Biochemist: The target is a LytR/AlgR family response regulator transcription factor from Streptococcus equi.

Target sequence: MALCDDNKAFATAVEDLLYQYNQLVPVELDIYEDPCQLIQSLSNDYHIFLLDIEMDNMSGIALAEHIRKDNLSAIIIFLTSHKEYMENIFHVQTFDYLIKPLNEPYFFECLNRALRVLELDKNFLPFHLATPTIA

Starting nanobody, numbered sequentially along the chain: QVQLVESGGGLVQAGGSLRLSCGASGTILSDLYVGWYRQASGKQRELVASIWPDGNTQYADSVKGRFTISRDNAKNTVYLQMNSLKPEDTAVYYCKADPLDRYDNTNYWGQGTQVTVSS

In silico complex, binder last:
């Protein structure tokens, strides 16, 4: 899982929430303060992106468009202080958006839903690969 | 004004059982997320078990198969049944209720109940 947000205090709050979440389900977090550094690290093959919308050099929406050029299956979740961005995120296959400061049960439920989707994709791929060579 | 009160803690031998209760006034718990958390001396508070308004439940790996969260709507109470208790389960146990409002991060905590598991 990758977080891209230039606010260090918020990144610490996300780390604290994930410490609690790891008691339920193990997850790993990489933090990027600069969208360009995340773009350079996309070879790490992240399944979940937590993207702040308002960042200096590049918006989270523009970052999500960049990710979507080569990755249509990753889960993208936006983090925002303002609800007015809801119309702007529809074109970028967005899984969900969360309002800052994060509500713990909302964040955990969002992650639970995201992991269920990724689990189903894994189960579908193994079944598909096991079938075609015999028929 | 919302108040949560935990009860049912105490001293118990390893392998024993306890049932914790979280009773509420000023709200209806069946409309809320309710979580049981614990804090051992010198450690961070950790989530143990949770129940959502739809009845869905979730458990920490350390307590799966031993602890059960449940809700009695008629008594406006959430329970944590703790079986096969271990010394590592010793902590202050808290209930937390959250209205699950996307735009309002208000939540409520009880004052806690001590659970001590002796070997």
């Amino acid at each position: 899982m990758a977080l891209c947000d230039d606010n260090k205090a918020f990144a610490t709050a996300v780390e604290d929430l994930l410490y609690q979440y790891n008691q339920l389900v193990p997850v790993e977090l990489d933090i990027y303060e600069d969208p360009c550094q995340l773009i350079q690290s996309l070879s790490n093959d992240y399944h979940i992106f937590l993207l702040d919308i308002e960042m200096d050099n590049m918006s989270g929406i523009a970052l999500a468009e960049h990710i979507r050029k080569d990755n249509l299956s990753a889960i993208i979740i936006f983090l925002t202080s303002h609800k007015e961005y809801m119309e702007n995120i529809f074109h970028v296959q967005t899984f969900d958006y969360l309002i800052k400061p994060l509500n713990e049960p909302y964040f955990f439920e969002c992650l639970n839903r995201a992991l269920r989707v990724l689990e189903l994709d894994k189960n579908f791929l193994p079944f598909h690969l096991a079938t075609p060579t015999i028929a | 004004q919302v108040q949560l009160v935990e009860s049912g803690g105490g001293l118990v031998q390893a392998g024993g059982s306890l049932r914790l209760s979280c009773g509420a006034s000023g709200t209806i718990l069946s409309d809320l997320y309710v979580g049981w958390y614990r804090q051992a001396s010198g450690k961070q508070r950790e989530l143990v078990a949770s129940i959502w308004p739809d009845g869905n439940t979730q458990y920490a790996d350390s307590v799966k198969g031993r602890f059960t969260i449940s809700r009695d709507n008629a008594k406006n109470t959430v329970y944590l049944q703790m079986n096969s208790l271990k010394p590592e389960d010793t902590a202050v146990y808290y209930c937390k209720a959250d209205p699950l409002d996307r735009y309002d991060n208000t939540n409520y905590w009880g004052q806690g109940t001590q659970v001590t598991v002796s070997s």

Structural biologist: Every structure and binding effect we discuss is computed rather than measured.

Biochemist: What does D54G do to the nanobody?

Structural biologist: D54 sits in CDR2 and has no stable contact with the target. The mutation is computed to be strongly unfavorable, and no reliable binding pose emerges. Contacts don't explain this, though glycine may make the loop too flexible.

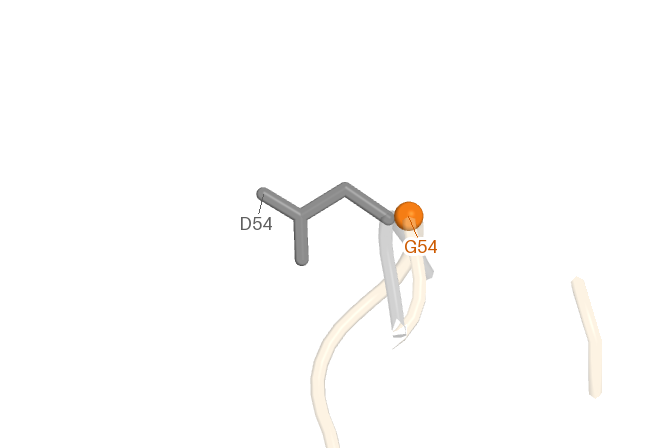
D54G overlaid on the earlier pose, with the old side chain gray and the new residue orange; target residues, blue in close-ups, are too distant to appear here. Each close-up shows one of several predicted models, with close polar atoms joined by dashes; only those that persist from model to model count as bonds in the text.

Biochemist: What about Q58F+N105T?

Structural biologist: Q58 in CDR2 hydrogen-bonds to target N112. N105 in CDR3 bonds to the backbone of target L102, and both bonds to and rests against target N103. The pair is computed to be highly unfavorable, leaving the binder's placement uncertain. Lost hydrogen bonds are a plausible cause, but either mutation could be responsible.

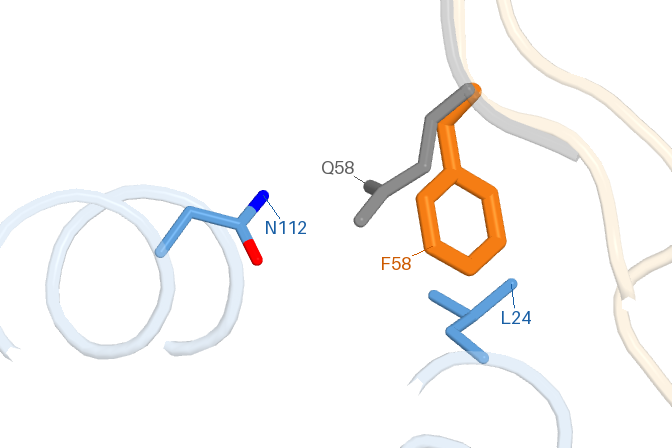
Q58F overlaid on the earlier pose, with target L24 and N112.

Biochemist: And Q58N on its own?

Structural biologist: This keeps the amide that bonds to target N112 but shortens the side chain by one carbon. It too is computed to be strongly unfavorable, with no dependable pose. The position may need glutamine's reach as well as its polarity.

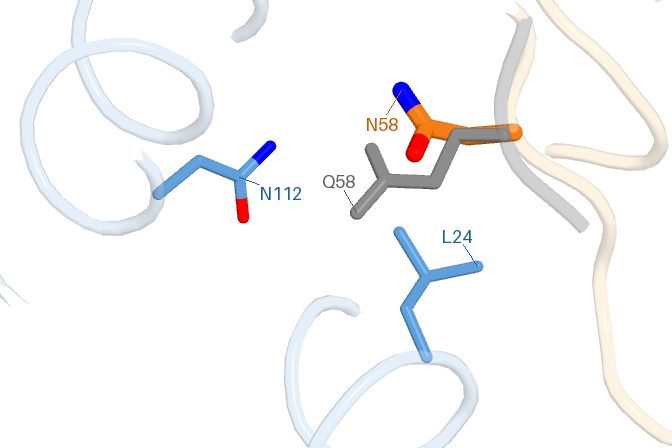
Q58N beside target L24 and N112.

Biochemist: How does Q58F+Y103E fare?

Structural biologist: Besides replacing the partner of target N112, it changes CDR3's Y103, which lies against target K83 and I99 and hydrogen-bonds to target Y97. The computed effect is very unfavorable, and the complex is poorly defined. Glutamate could in principle pair with lysine, but probably covers isoleucine badly. Its effect can't be separated from that of Q58F.

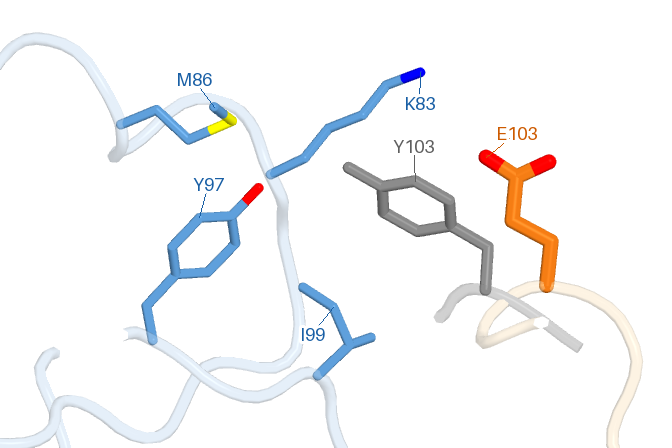
Y103E overlaid on the earlier pose, with target K83, M86, Y97 and I99.

Biochemist: What happens with R102Y?

Structural biologist: R102 in CDR3 forms a salt bridge with target D96, bonds to the backbone of target Y97, and lies against target Y97, I99 and Y106. Tyrosine is computed to be unfavorable and gives no trustworthy pose. A neutral ring presumably cannot replace a long, flexible side chain ending in a positive charge.

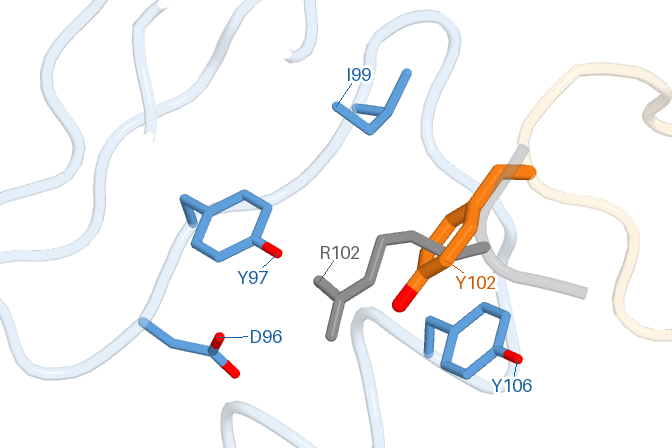
R102Y with target D96, Y97, I99 and Y106.

Biochemist: And T106N?

Structural biologist: The binder's T106, in CDR3, makes no lasting target contact. The swap is computed to be about neutral, so the starting sequence remains the working design. Asparagine doesn't engage the target either. Binder W52 gains a contact with target E109, without evident benefit.

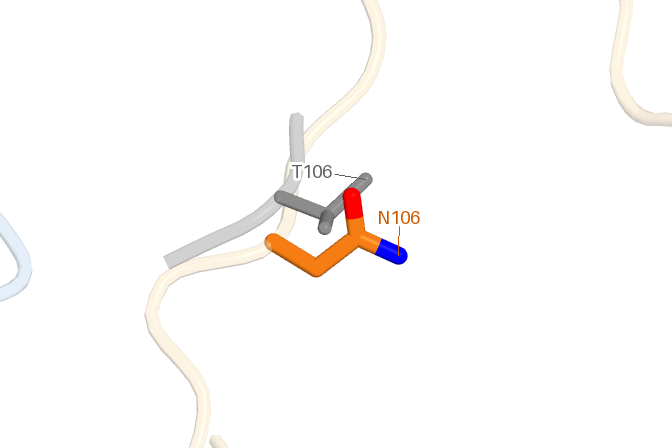
T106N, with no target residue near enough to draw.

Biochemist: What does Y33L do?

Structural biologist: Y33 in CDR1 rests on target P105, in a helix. Leucine is computed to be highly unfavorable, and the binder has no clear placement. Aromatic rings stack well against proline, and a branched side chain may be a poor substitute for that flat face.

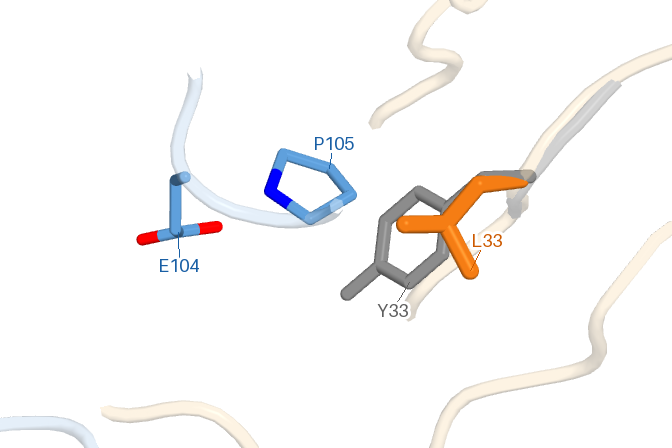
Y33L overlaid on the earlier pose, with target E104 and P105.

Biochemist: How about W52Y+N107Y?

Structural biologist: W52 in CDR2 only grazes target P105 and E109, while N107 in CDR3 has no stable partner. This mutant is computed to be favorable and becomes the working design. Y52 hydrogen-bonds to the backbone of target P105 and leans on target E109, whereas Y107 makes no steady contact. The smaller ring and its hydroxyl may fit the helix better, although neither mutation is tested alone.

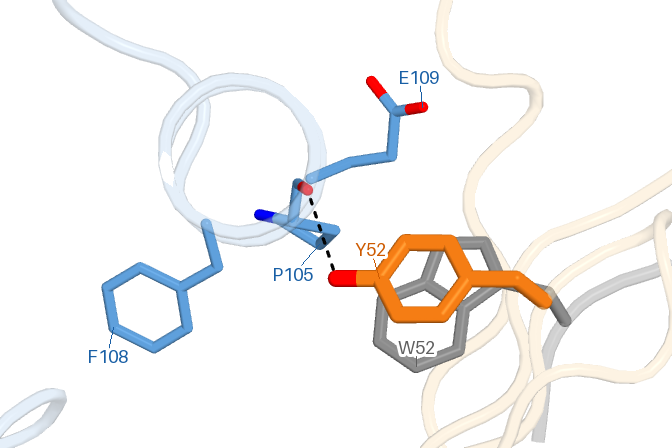
W52Y with target P105, F108 and E109.

Biochemist: From there, what does Y33D do?

Structural biologist: It replaces the ring lying on target P105 with a short acid. That is computed to be strongly unfavorable, with no reliable pose. As with leucine, losing the ring is a likely cause, and nearby target E104 might also repel the new charge.

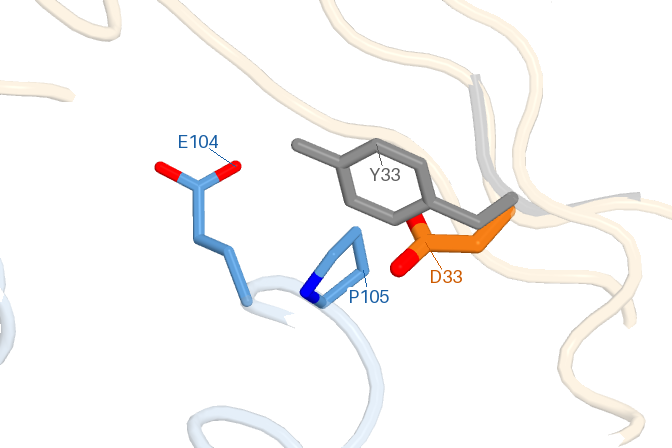
Y33D overlaid on the earlier pose, with target E104 and P105.

Biochemist: And Y52S?

Structural biologist: Y52 supplies the bond to the target's P105 backbone and the contact with its E109. Serine is computed to be very unfavorable, and no convincing complex forms. A hydroxyl alone seems insufficient without the ring to position it and fill the space.

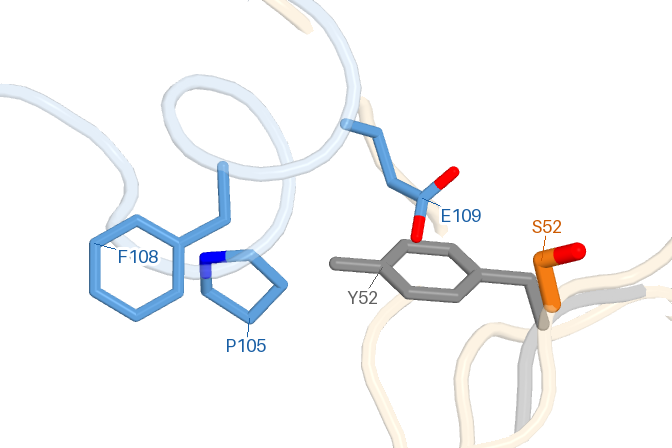
Y52S with target P105, F108 and E109.

Biochemist: What comes of L100Y+R102G?

Structural biologist: L100 in CDR3 touches target P105 and Y106. R102 holds its salt bridge to target D96 and its other contacts, now including a hydrogen bond to target Y106. Together the mutations are computed to be unfavorable. Y100 keeps leucine's partners, but G102 merely brushes target I99 and Y106, and binder N105 loses target N103. Binder Q44, Q58 and A60 gain contacts, which probably cannot make up for the missing arginine.

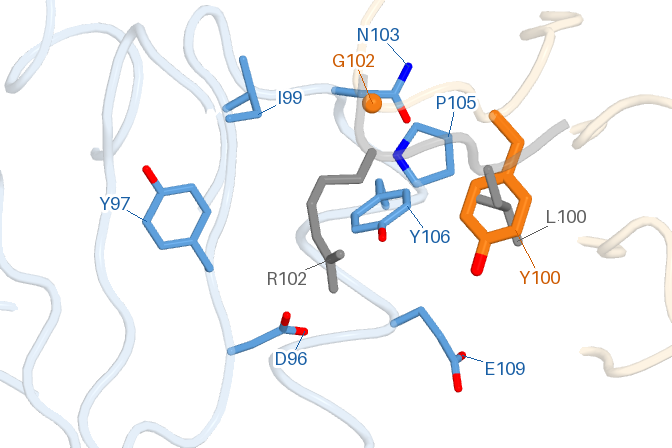
L100Y+R102G with target D96, Y97, I99, P105 and Y106 among the residues shown.

Biochemist: What about Y33Q+Y52A?

Structural biologist: Both tyrosines meet target P105, and Y52 also touches target E109. Replacing them is computed to be highly unfavorable, leaving the pose unresolved. This agrees with the single mutations at both positions and suggests that the helix needs aromatic cover.

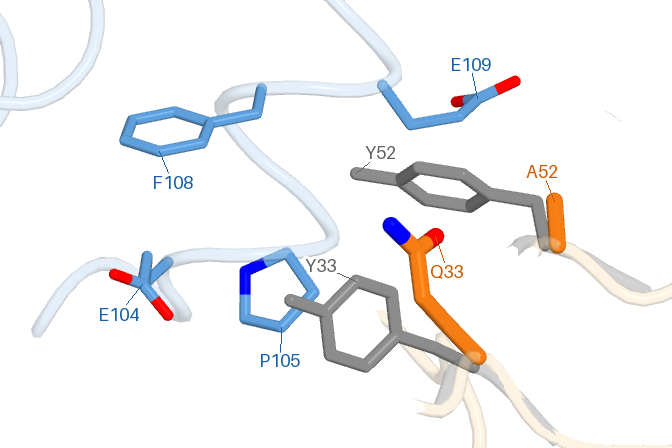
Y33Q+Y52A overlaid on the earlier pose, with target E104, P105, F108 and E109.

Biochemist: And D98S?

Structural biologist: D98 in CDR3 hydrogen-bonds to target N103 and touches target P105. Serine is computed to be strongly favorable, and it joins W52Y+N107Y in the working design.

S98 keeps both interactions. In the framework, Y37 and Q44 gain contacts with target Q20 and Y19 respectively, and the R45 backbone bonds to target Q20. Meanwhile, packing is lost between binder Y37 and target E104 and between binder Y103 and target Y97, as is the bond from binder N105 to target N103. These trades don't clearly explain the gain. Perhaps serine keeps the hydrogen bond while avoiding a partly buried negative charge near target E104.

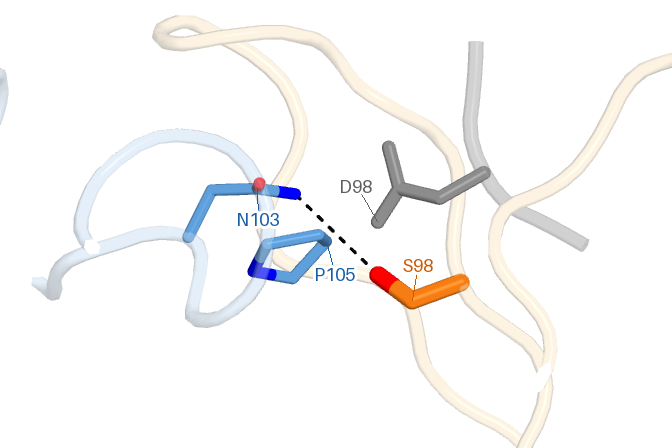
D98S with target N103 and P105.

Biochemist: How does Y52I+D104Q compare?

Structural biologist: In this working design Y52 rests on target P105, and D104 in CDR3 bonds through its backbone to target N103. The computed result is unfavorable. I52 touches target E109 instead, while Q104 keeps the backbone bond. Binder Y107 picks up target L102 and E104, but binder Y37, L47 and D101 lose contacts with target Q20, Q23 and N103 respectively. Taking the ring off the proline may be the cost, though D104Q could contribute.

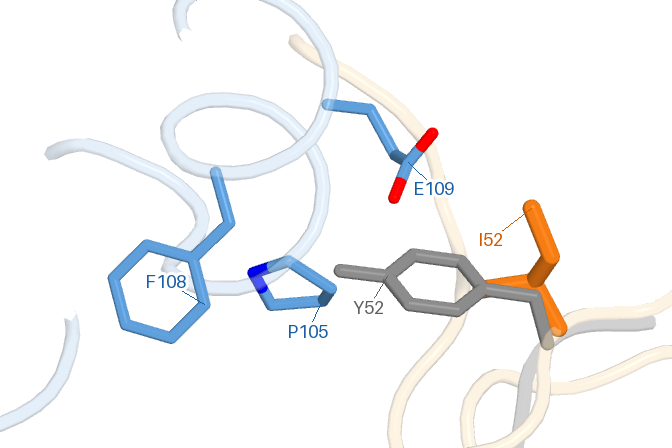
Y52I with target P105, F108 and E109.

Biochemist: What does D101I do?

Structural biologist: D101 in CDR3 also uses its backbone to bond to target N103. Isoleucine is computed to be strongly unfavorable, with no dependable pose. That contact alone doesn't explain it, but a branched, hydrophobic residue may distort the turn that presents the backbone.

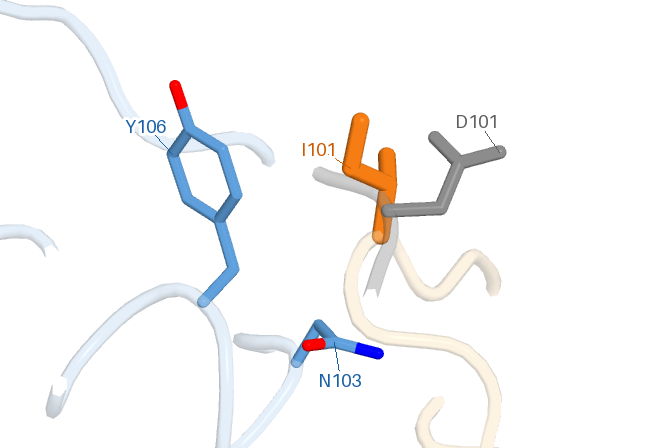
D101I overlaid on the earlier pose, with target N103 and Y106.

Biochemist: And Y103Q+N105Y?

Structural biologist: Binder Y103 lies against target K83 and I99 and bonds to target Y97, while binder N105 now touches target P101. This combination is computed to be very unfavorable. Q103 bonds to target K83 and still touches I99, and Y105 spreads over target P101, L102 and N103, bonding to the P101 backbone. Binder Y107 gains a bond to the backbone of target E104.

However, binder L47 and Y52 lose their packing on target Q23 and P105, and R102 loses a hydrogen bond to target Y97. The new contacts may come at the expense of the wider fit.

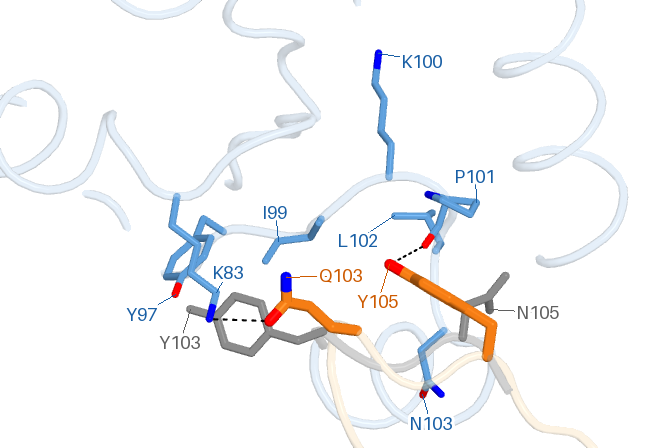
Y103Q+N105Y with target K83, Y97, I99, K100, P101, L102 and N103.

Biochemist: What about R102L+Y103H?

Structural biologist: Both original residues hydrogen-bond to target Y97 and touch I99, and the arginine pairs with target D96. The mutant is computed to be unfavorable. Leucine lies against target L98, I99 and Y106, and histidine against target K83 and I99, but the salt bridge and hydrogen bonds are gone. Packing alone seems to serve this strand less well.

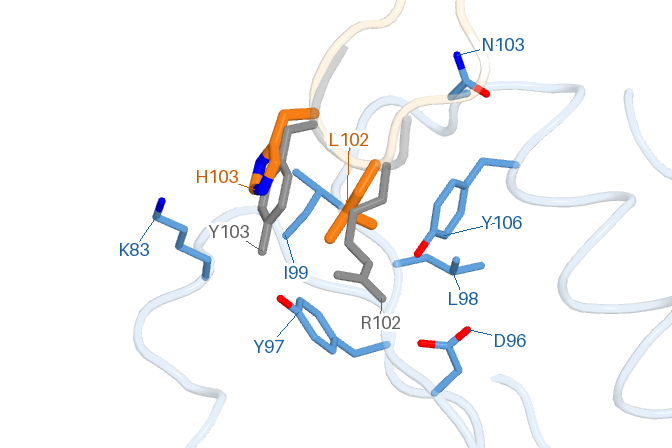
R102L+Y103H with target K83, D96, Y97, L98, I99, N103 and Y106.

Biochemist: And Y33F+Y103L?

Structural biologist: Y33 covers target P105, while Y103 touches target K83 and I99 and bonds to target Y97. These mutations are computed to be unfavorable. Both replacements keep their packing partners, but the bond to target Y97 disappears and binder L47 loses target Q23. The missing bond is a plausible cause, though the Y33 hydroxyl may matter too.

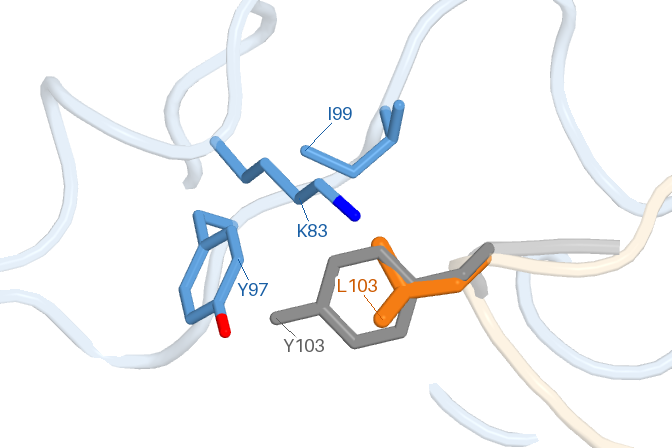
Y103L with target K83, Y97 and I99.

Biochemist: Which design comes out best overall?

Structural biologist: The one carrying W52Y+D98S+N107Y. Relative to the start, it is computed to be strongly favorable, and its interface is predicted with confidence.

Final sequence: QVQLVESGGGLVQAGGSLRLSCGASGTILSDLYVGWYRQASGKQRELVASIYPDGNTQYADSVKGRFTISRDNAKNTVYLQMNSLKPEDTAVYYCKASPLDRYDNTYYWGQGTQVTVSS

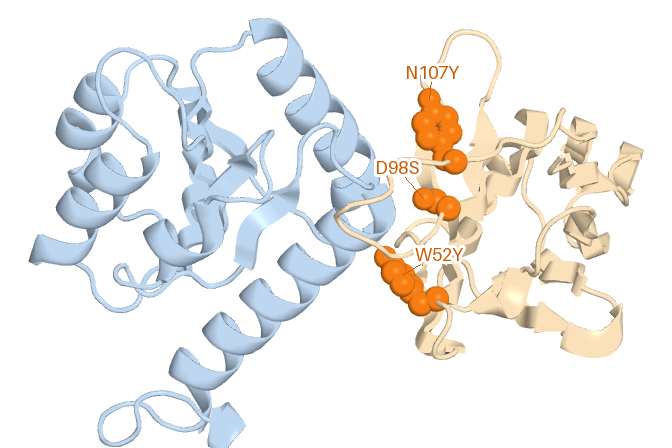
The final complex, with the target pale blue, the binder pale orange and the side chains of W52Y+D98S+N107Y as orange spheres.

Biochemist: So what does this target want from a binder?

Structural biologist: The predictions favor surrounding target P105 with tyrosines at binder positions 33 and 52, a hydrophobic residue at 100, and a small, neutral hydrogen-bonding serine at 98. Along the target's D96 to I99 stretch, they favor R102 and Y103, which combine packing with polar bonds. They also favor glutamine at 58, long enough to reach target N112, and a CDR3 shape that offers the backbones of P99, D101 and D104 to target N103.

The modelled interface includes positions that no mutant tests. Binder K96 and Y37 engage target E104, binder L47 lies against target Q23, L24 and F108, and other framework residues line target Y19, Q20 and Q23.

The predictions argue against removing the rings at binder positions 33 and 52, keeping aspartate at 98, shortening 58, or giving up the polar ends of 102 and 103, though the evidence for 103 comes only from double mutants. They also disfavor glycine at 54 and isoleucine at 101, where the original side chains may help shape the loops.